Scientist: The target is N(4)-acetylcytidine amidohydrolase: MLTKITFFERFEQDILSGAKTITLRNEAESHVFAGQILPVSTFEADRWFCDIKVIEVVPVLFSALTEQHAAQENMTLPELRRVIQEIYPGLEQLFQIHFCVVNTRAHPIN

The starting minibinder is: QTLEELRRELIRRIRRELARAFFSGRPRSEVRRIFEELRRQANREFREARALGLRPVGEEVEDLGSLSFEEQFNFV

Predicted complex (target, then binder):
Amino acid sequence: MLTKITFFERFEQDILSGAKTITLRNEAESHVFAGQILPVSTFEADRWFCDIKVIEVVPVLFSALTEQHAAQENMTLPELRRVIQEIYPGLEQLFQIHFCVVNTRAHPIN
Amino acid sequence: QTLEELRRELIRRIRRELARAFFSGRPRSEVRRIFEELRRQANREFREARALGLRPVGEEVEDLGSLSFEEQFNFV
């Protein structure tokens, strides 16, 4: 099971605003479950920026990606396909993780 | 700044440049070549700092020569 999840820094504002509500991962990064709370950090700086709650994990084929997947990623479909192919060259089996932000502040006590 | 802090900072710099290269539309093979050059440059900086003794010596800190592209570009 994953204990944290990481995104490119450019996606931070999309996630915090609710414009990006899914991520598409390979099998290794798909070991999460509905209801799980995960800390989220940036790839570039390994900096925490929010907690998310996993709503659902759904298998998705790369060849079956749609405009709706792209919209939930806040991208065009050609852009989404290009990005996935560069991160995961030749990968067909993806996993859609649907999530919502549940906490944006570290606890202020200590 | 300790050698450990310098190492982390150099890795952060590499990761920022990798993200920039990736999102500028460069193919993975070109991003890999950029990584290799950035690693060489960062490792030269790290080794110079270590050789000059400007950092605390209480703990052995590995240089950047062993970093692999897959370890750094393993984000999804």

Colleague: Every structure and outcome here is predicted, and none comes from measurement.

Scientist: The first candidate is A19H+F23I. In the binder's first helix, Ala19 rests against target Phe8 and Glu44, and Phe23 against target Phe8, Arg10 and Phe11. Assess whether these swaps damage binding.

Colleague: They do; predicted binding suffers badly, and no reliable pose emerges. Histidine may crowd a tight spot, or isoleucine may cover less of the aromatic patch, but their effects can't be separated.

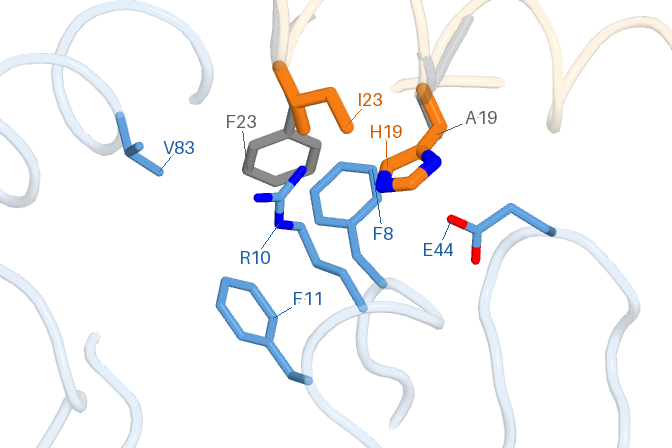
A19H+F23I overlaid on the earlier pose, with old side chains gray, new ones orange, and target Phe8, Arg10, Phe11, Glu44 and Val83 blue. Dashes in these pictures mark polar contacts in a single prediction; the discussion ignores those that don't recur across predictions.

Scientist: F23D alone replaces that same ring beside target Phe8, Arg10 and Phe11. Is binding lost?

Colleague: Yes, modelled binding declines steeply, and the binder's placement becomes uncertain. Aspartate could in principle pair with the arginine, but burying a charge against phenylalanines probably costs too much.

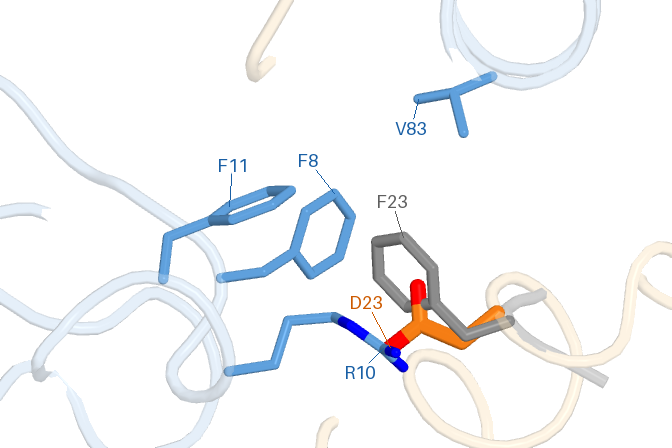
F23D overlaid on the earlier pose, beside target Phe8, Arg10, Phe11 and Val83.

Scientist: Binder Phe22 nestles among target Phe8, Val83, Glu86 and Ile87, while the backbone of binder Val76 hydrogen-bonds to target Arg25. Is the effect of F22K+V76Y on affinity positive, negative, or null?

Colleague: Strongly negative in the prediction, with no dependable complex. Lysine seems ill suited to that largely nonpolar site, though the bulkier terminal tyrosine could contribute.

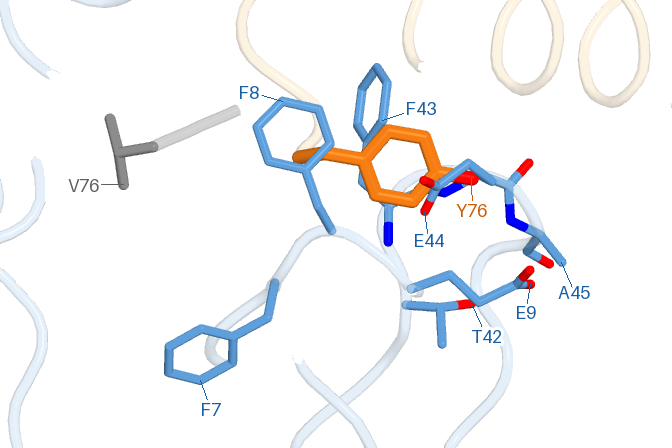
V76Y overlaid on the earlier pose, near target Phe7, Phe8, Glu9, Phe43 and Glu44.

Scientist: F23E+G25Q changes the ring facing target Phe8, Arg10 and Phe11, plus a binder loop glycine with no lasting contact. Does it damage binding?

Colleague: It does; computed binding suffers, and the pose is unresolved. I suspect the charge replacing the ring, although losing glycine might also strain the loop.

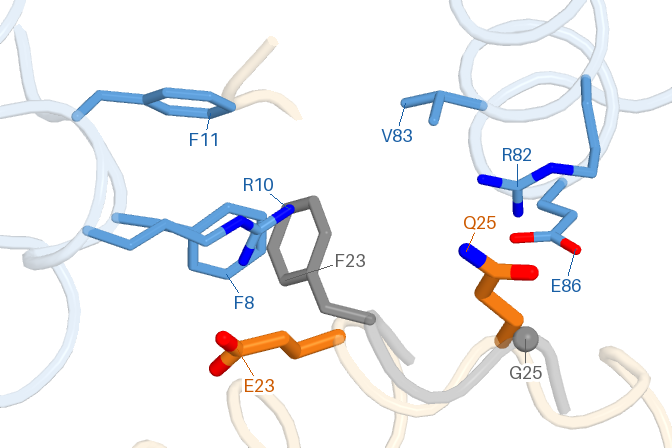
F23E+G25Q with target Phe8, Arg10, Phe11, Arg82, Val83 and Glu86.

Scientist: Binder Arg28, in the second helix, hydrogen-bonds with target Glu86 and leans on Pro89. Binder Phe22 lies against target Phe8, Val83, Glu86 and Ile87. Is binding lost with F22Y+R28V?

Colleague: Yes, predicted binding drops sharply, leaving no trustworthy contacts to read. Tyrosine's hydroxyl may be hard to bury, and valine cannot supply arginine's side-chain hydrogen bond. Either could matter.

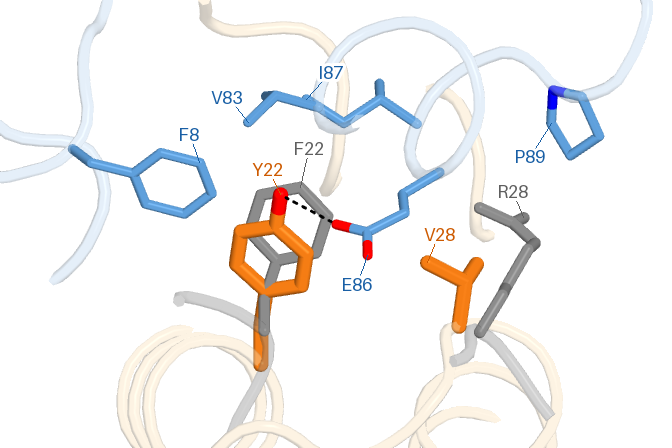
F22Y+R28V with target Phe8, Val83, Glu86, Ile87 and Pro89.

Scientist: Take F23E by itself, again at the patch of target Phe8, Arg10 and Phe11. Is the effect positive, negative, or null?

Colleague: Negative, with a large predicted loss and no settled pose. Glutamate reaches farther than aspartate but fares similarly, suggesting that extra length can't make an acid suit this patch.

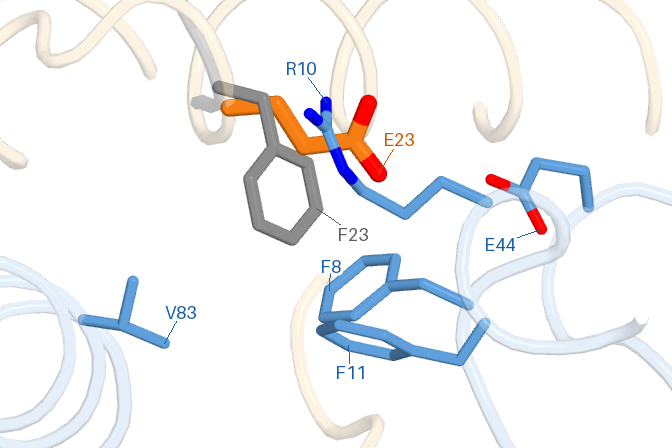
F23E overlaid on the earlier pose, near target Phe8, Arg10, Phe11, Glu44 and Val83.

Scientist: F22W+R28K enlarges the ring beside target Phe8, Val83, Glu86 and Ile87, and keeps a positive charge by target Glu86 and Pro89. Assess whether it damages binding.

Colleague: It does; binding is expected to suffer, and the docking is uncertain. Both swaps preserve the chemical class, so shape or hydrogen-bond geometry probably matters at one or both positions.

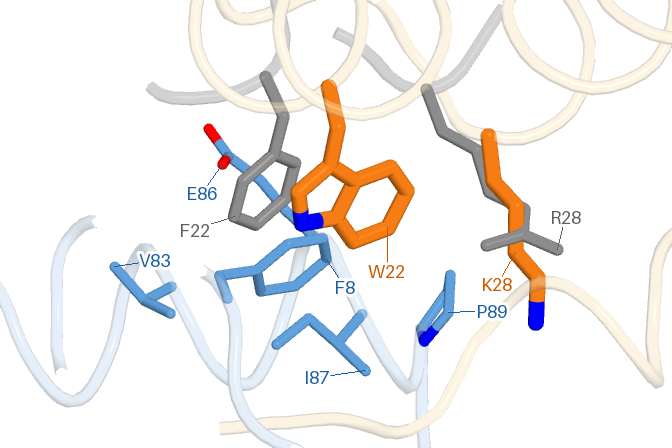
F22W+R28K with target Phe8, Val83, Glu86, Ile87 and Pro89.

Scientist: F23W enlarges the ring that meets target Phe8, Arg10 and Phe11. Is binding lost?

Colleague: No, there is a large predicted gain, and this becomes the incumbent. Binder Trp23 keeps those partners and also reaches target Val83. The broader indole probably fills the hydrophobic patch more completely while still lying against the arginine.

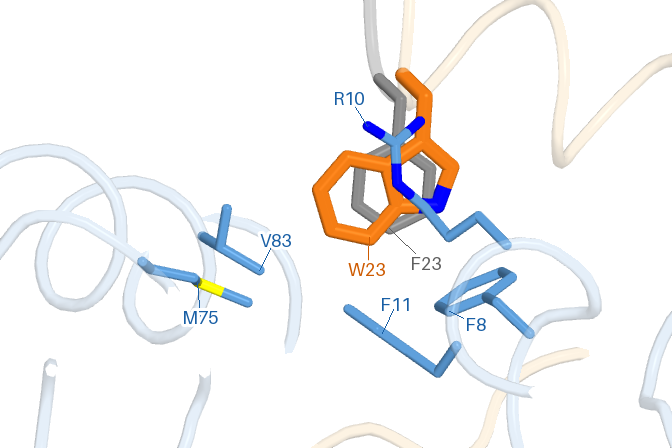
F23W with target Phe8, Arg10, Phe11, Met75 and Val83.

Scientist: W23D+R28Y removes that indole from target Phe8, Arg10, Phe11 and Val83, along with the arginine bonded to target Glu86 and Ile87. Is the effect positive, negative, or null?

Colleague: Heavily negative, as modelled, with no convincing pose. Aspartate was already harmful at this position alone, so it could explain the loss whatever tyrosine does.

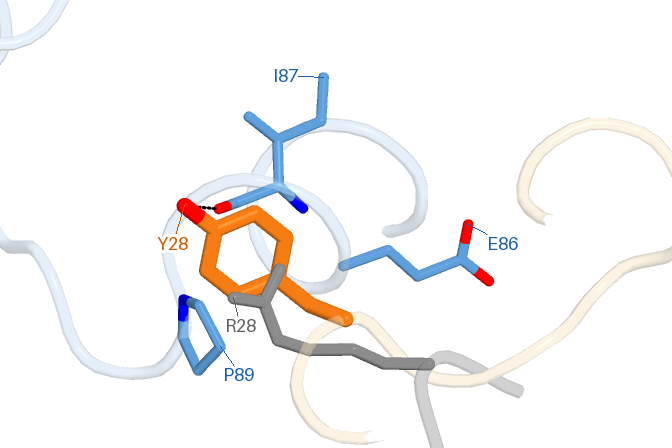
R28Y with target Glu86, Ile87 and Pro89.

Scientist: In the binder's tail, Gln72 touches target Phe43, and Asn74 touches target Glu29. Does Q72F+N74P damage binding?

Colleague: It doesn't; predicted binding is stable, and the incumbent stays. Binder Phe72 still meets target Phe43, while the proline lies against target Phe8 and Phe43. The tail may simply trade contacts of similar worth.

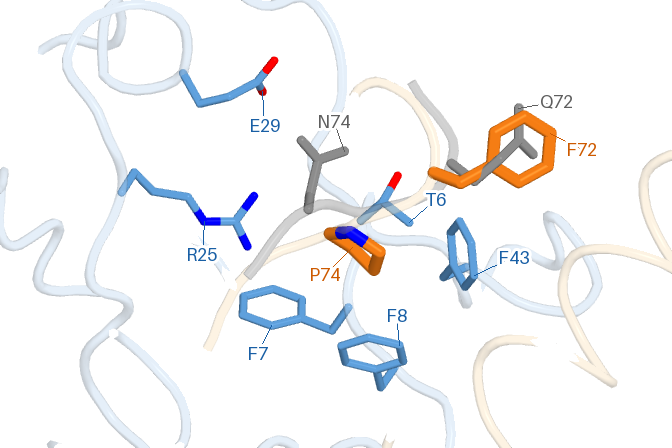
Q72F+N74P with target Thr6, Phe7, Phe8, Arg25, Glu29 and Phe43.

Scientist: Binder Gly25 has no regular partner, while binder Arg28 bonds to target Glu86 and Ile87 and touches Pro89. Is binding lost with G25Q+R28F?

Colleague: No, it's preserved in the prediction, though neither swap is kept. The glutamine stays free, and the phenylalanine rests on target Glu86, which binder Phe22 stops touching. Binder Trp23 picks up target Met75, and binder Asn74's backbone bonds to target Arg25. These gains may offset the arginine's lost bonds.

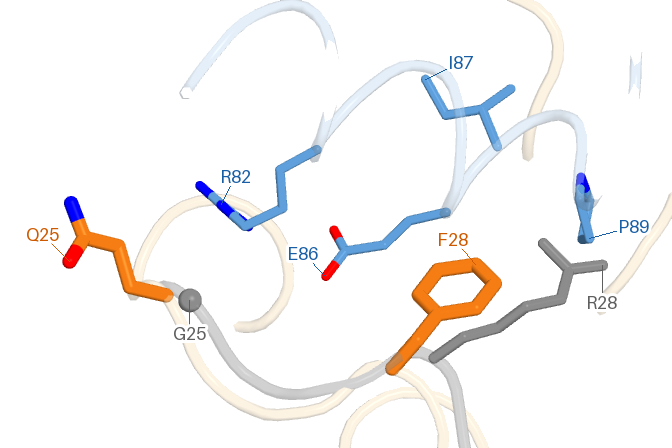
G25Q+R28F with target Arg82, Glu86, Ile87 and Pro89.

Scientist: In the incumbent, Asn74 meets target Glu29, and Phe75 only grazes target Thr23, Arg25, Ile87 and Tyr88. Is the effect of N74G+F75H positive, negative, or null?

Colleague: Positive; computed binding improves, making this the incumbent. Binder His75 hydrogen-bonds to the side chain and backbone of target Thr6, pairs backbones with target Phe8, and rests on target Arg25. The glycine makes only faint contacts. Its flexibility may let histidine settle into those bonds, but neither swap is tested alone.

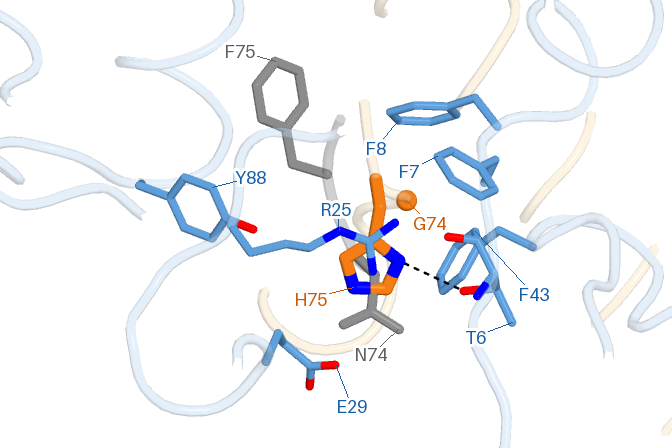
N74G+F75H with target Thr6, Phe7, Phe8, Arg25, Glu29, Phe43 and Tyr88.

Scientist: Binder Trp23 now covers target Phe8, Arg10, Phe11, Met75 and Val83, while binder Gly74 brushes target Phe8, Phe43 and Ile87. Assess whether W23F+G74S damages binding.

Colleague: It does; predicted binding suffers greatly. The smaller ring loses target Met75 and Val83. Serine adds hydrogen bonds to target Arg25 and Glu29, but binder His75 leaves that arginine, and binder Arg28's backbone lets go of target Glu86. Losing the indole is the likelier cause, given F23W alone, though the rearranged tail may contribute.

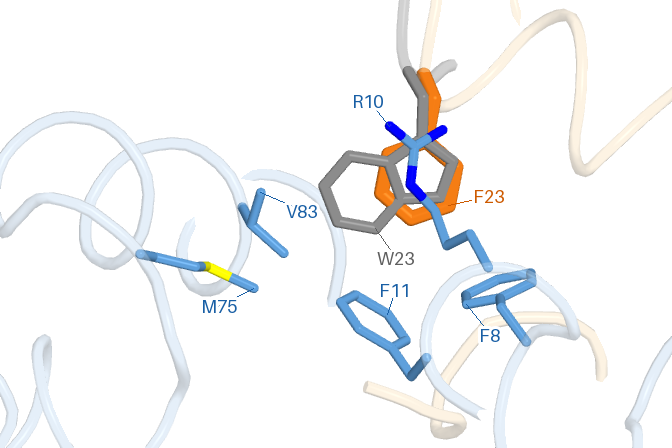
W23F with target Phe8, Arg10, Phe11, Met75 and Val83.

Scientist: Binder Ser68 makes no sustained contact, and binder Phe73 sits against target Ile87. Is binding lost with S68K+F73L?

Colleague: No, modelled binding improves, and both swaps join the incumbent. The lysine finds no fixed partner, the leucine just skims target Phe8, Phe43 and Glu86, and binder Arg28's backbone loses its bond to target Glu86. These contacts don't explain the gain.

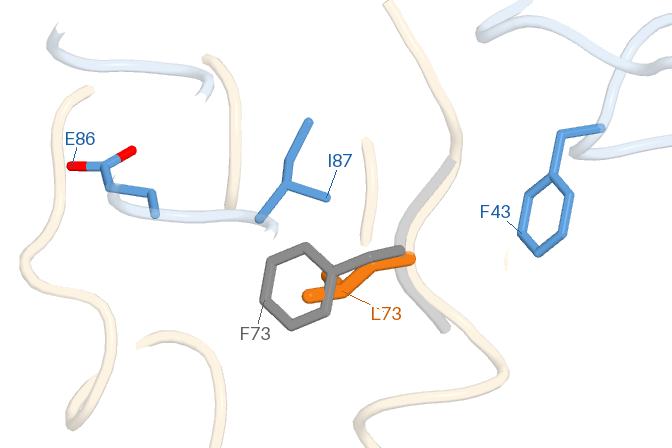
F73L with target Phe43, Glu86 and Ile87.

Scientist: Binder Gln72 now only brushes target Phe43. Is the effect of Q72F positive, negative, or null?

Colleague: Null, by prediction, so glutamine stays. The ring is just as loosely engaged, probably burying too little surface to help. Elsewhere, target Met75 trades binder Val76 for binder Trp23, and binder Arg15 loses its hydrogen bond to target Phe43.

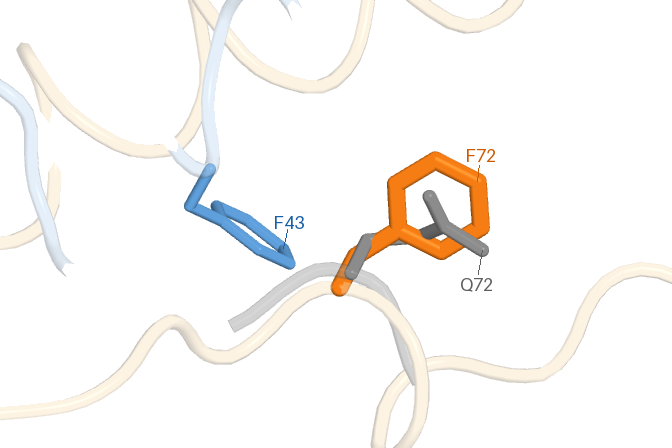
Q72F with target Phe43.

Scientist: W23D+G74P replaces the indole on target Phe8, Arg10, Phe11 and Val83, and the glycine grazing target Phe8, Phe43 and Ile87. Does it damage binding?

Colleague: It does; expected binding falls steeply, and the binder has no clear placement. That fits the other acidic swaps at binder position 23, although proline could also restrict the tail.

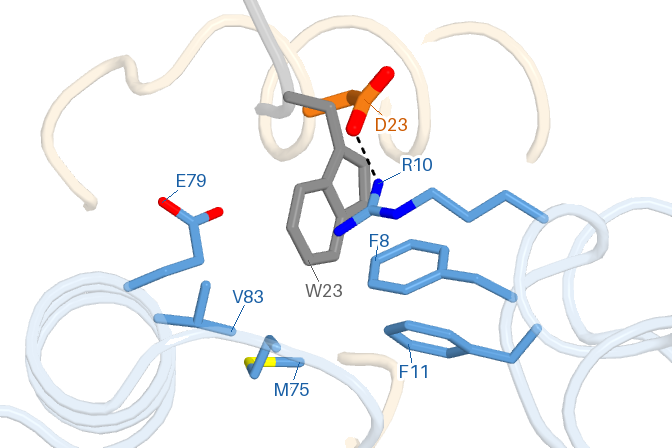
W23D with target Phe8, Arg10, Phe11, Met75, Glu79 and Val83.

Scientist: Binder Glu4 and Ala49, in the first and second helices, have no persistent target contacts. Is binding lost with E4D+A49G?

Colleague: No, predicted binding is preserved, and the incumbent stands. Neither new residue engages the target, which probably explains the lack of change.

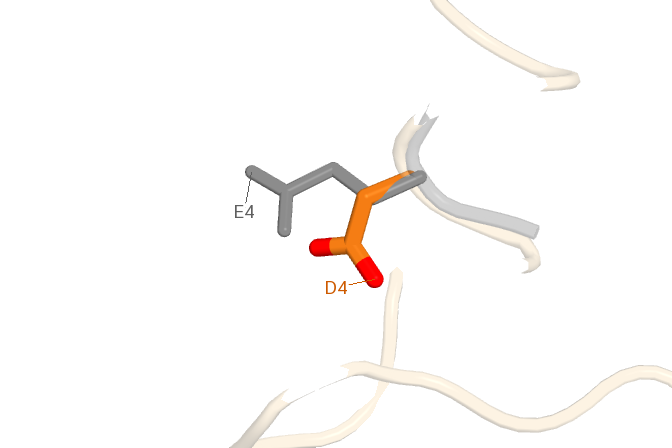
E4D, with no target residue near enough to draw.

Scientist: Which design comes out best overall?

Colleague: The one carrying F23W+S68K+F73L+N74G+F75H. Its interface is confidently modelled, and it is predicted to bind far better than the start.

Its sequence is: QTLEELRRELIRRIRRELARAFWSGRPRSEVRRIFEELRRQANREFREARALGLRPVGEEVEDLGSLKFEEQLGHV

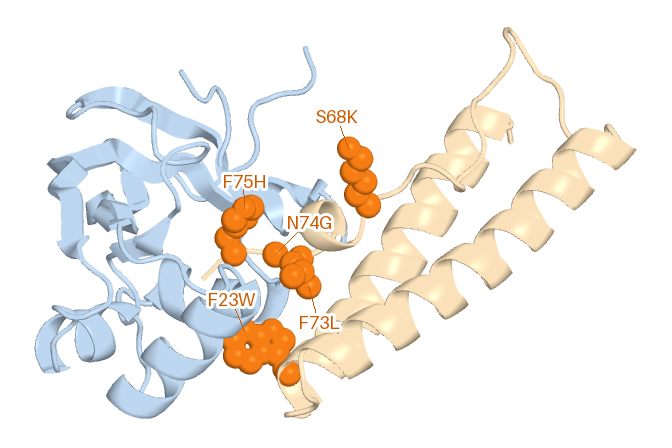
The final complex, with the target pale blue, the binder pale orange, and side chains changed from the start as orange spheres.

Scientist: What does this target want from a binder?

Colleague: The predictions favor a helix presenting aromatic rings to the surface around target Phe8. The clearest preference is tryptophan at binder position 23, spanning target Phe8, Arg10, Phe11 and Val83. Beside it, they favor keeping binder Phe22 against target Val83 and Ile87, and the small binder Ala19, though both are changed only alongside other swaps.

Around that core, binder Arg12 and Arg15 meet the target's Phe43 to Ala45 loop, but their importance is untested. Binder Arg28 bonds to target Glu86, yet phenylalanine is tolerated there in one pairing. In the binder's tail, the predictions favor flexible Gly74 together with His75, which hydrogen-bonds to target Thr6 and Phe8. They also favor binder Lys68 with Leu73, for unclear reasons.

They argue most strongly against an acid or a smaller ring at binder position 23, and suggest caution with charge or extra bulk at positions 19 and 22.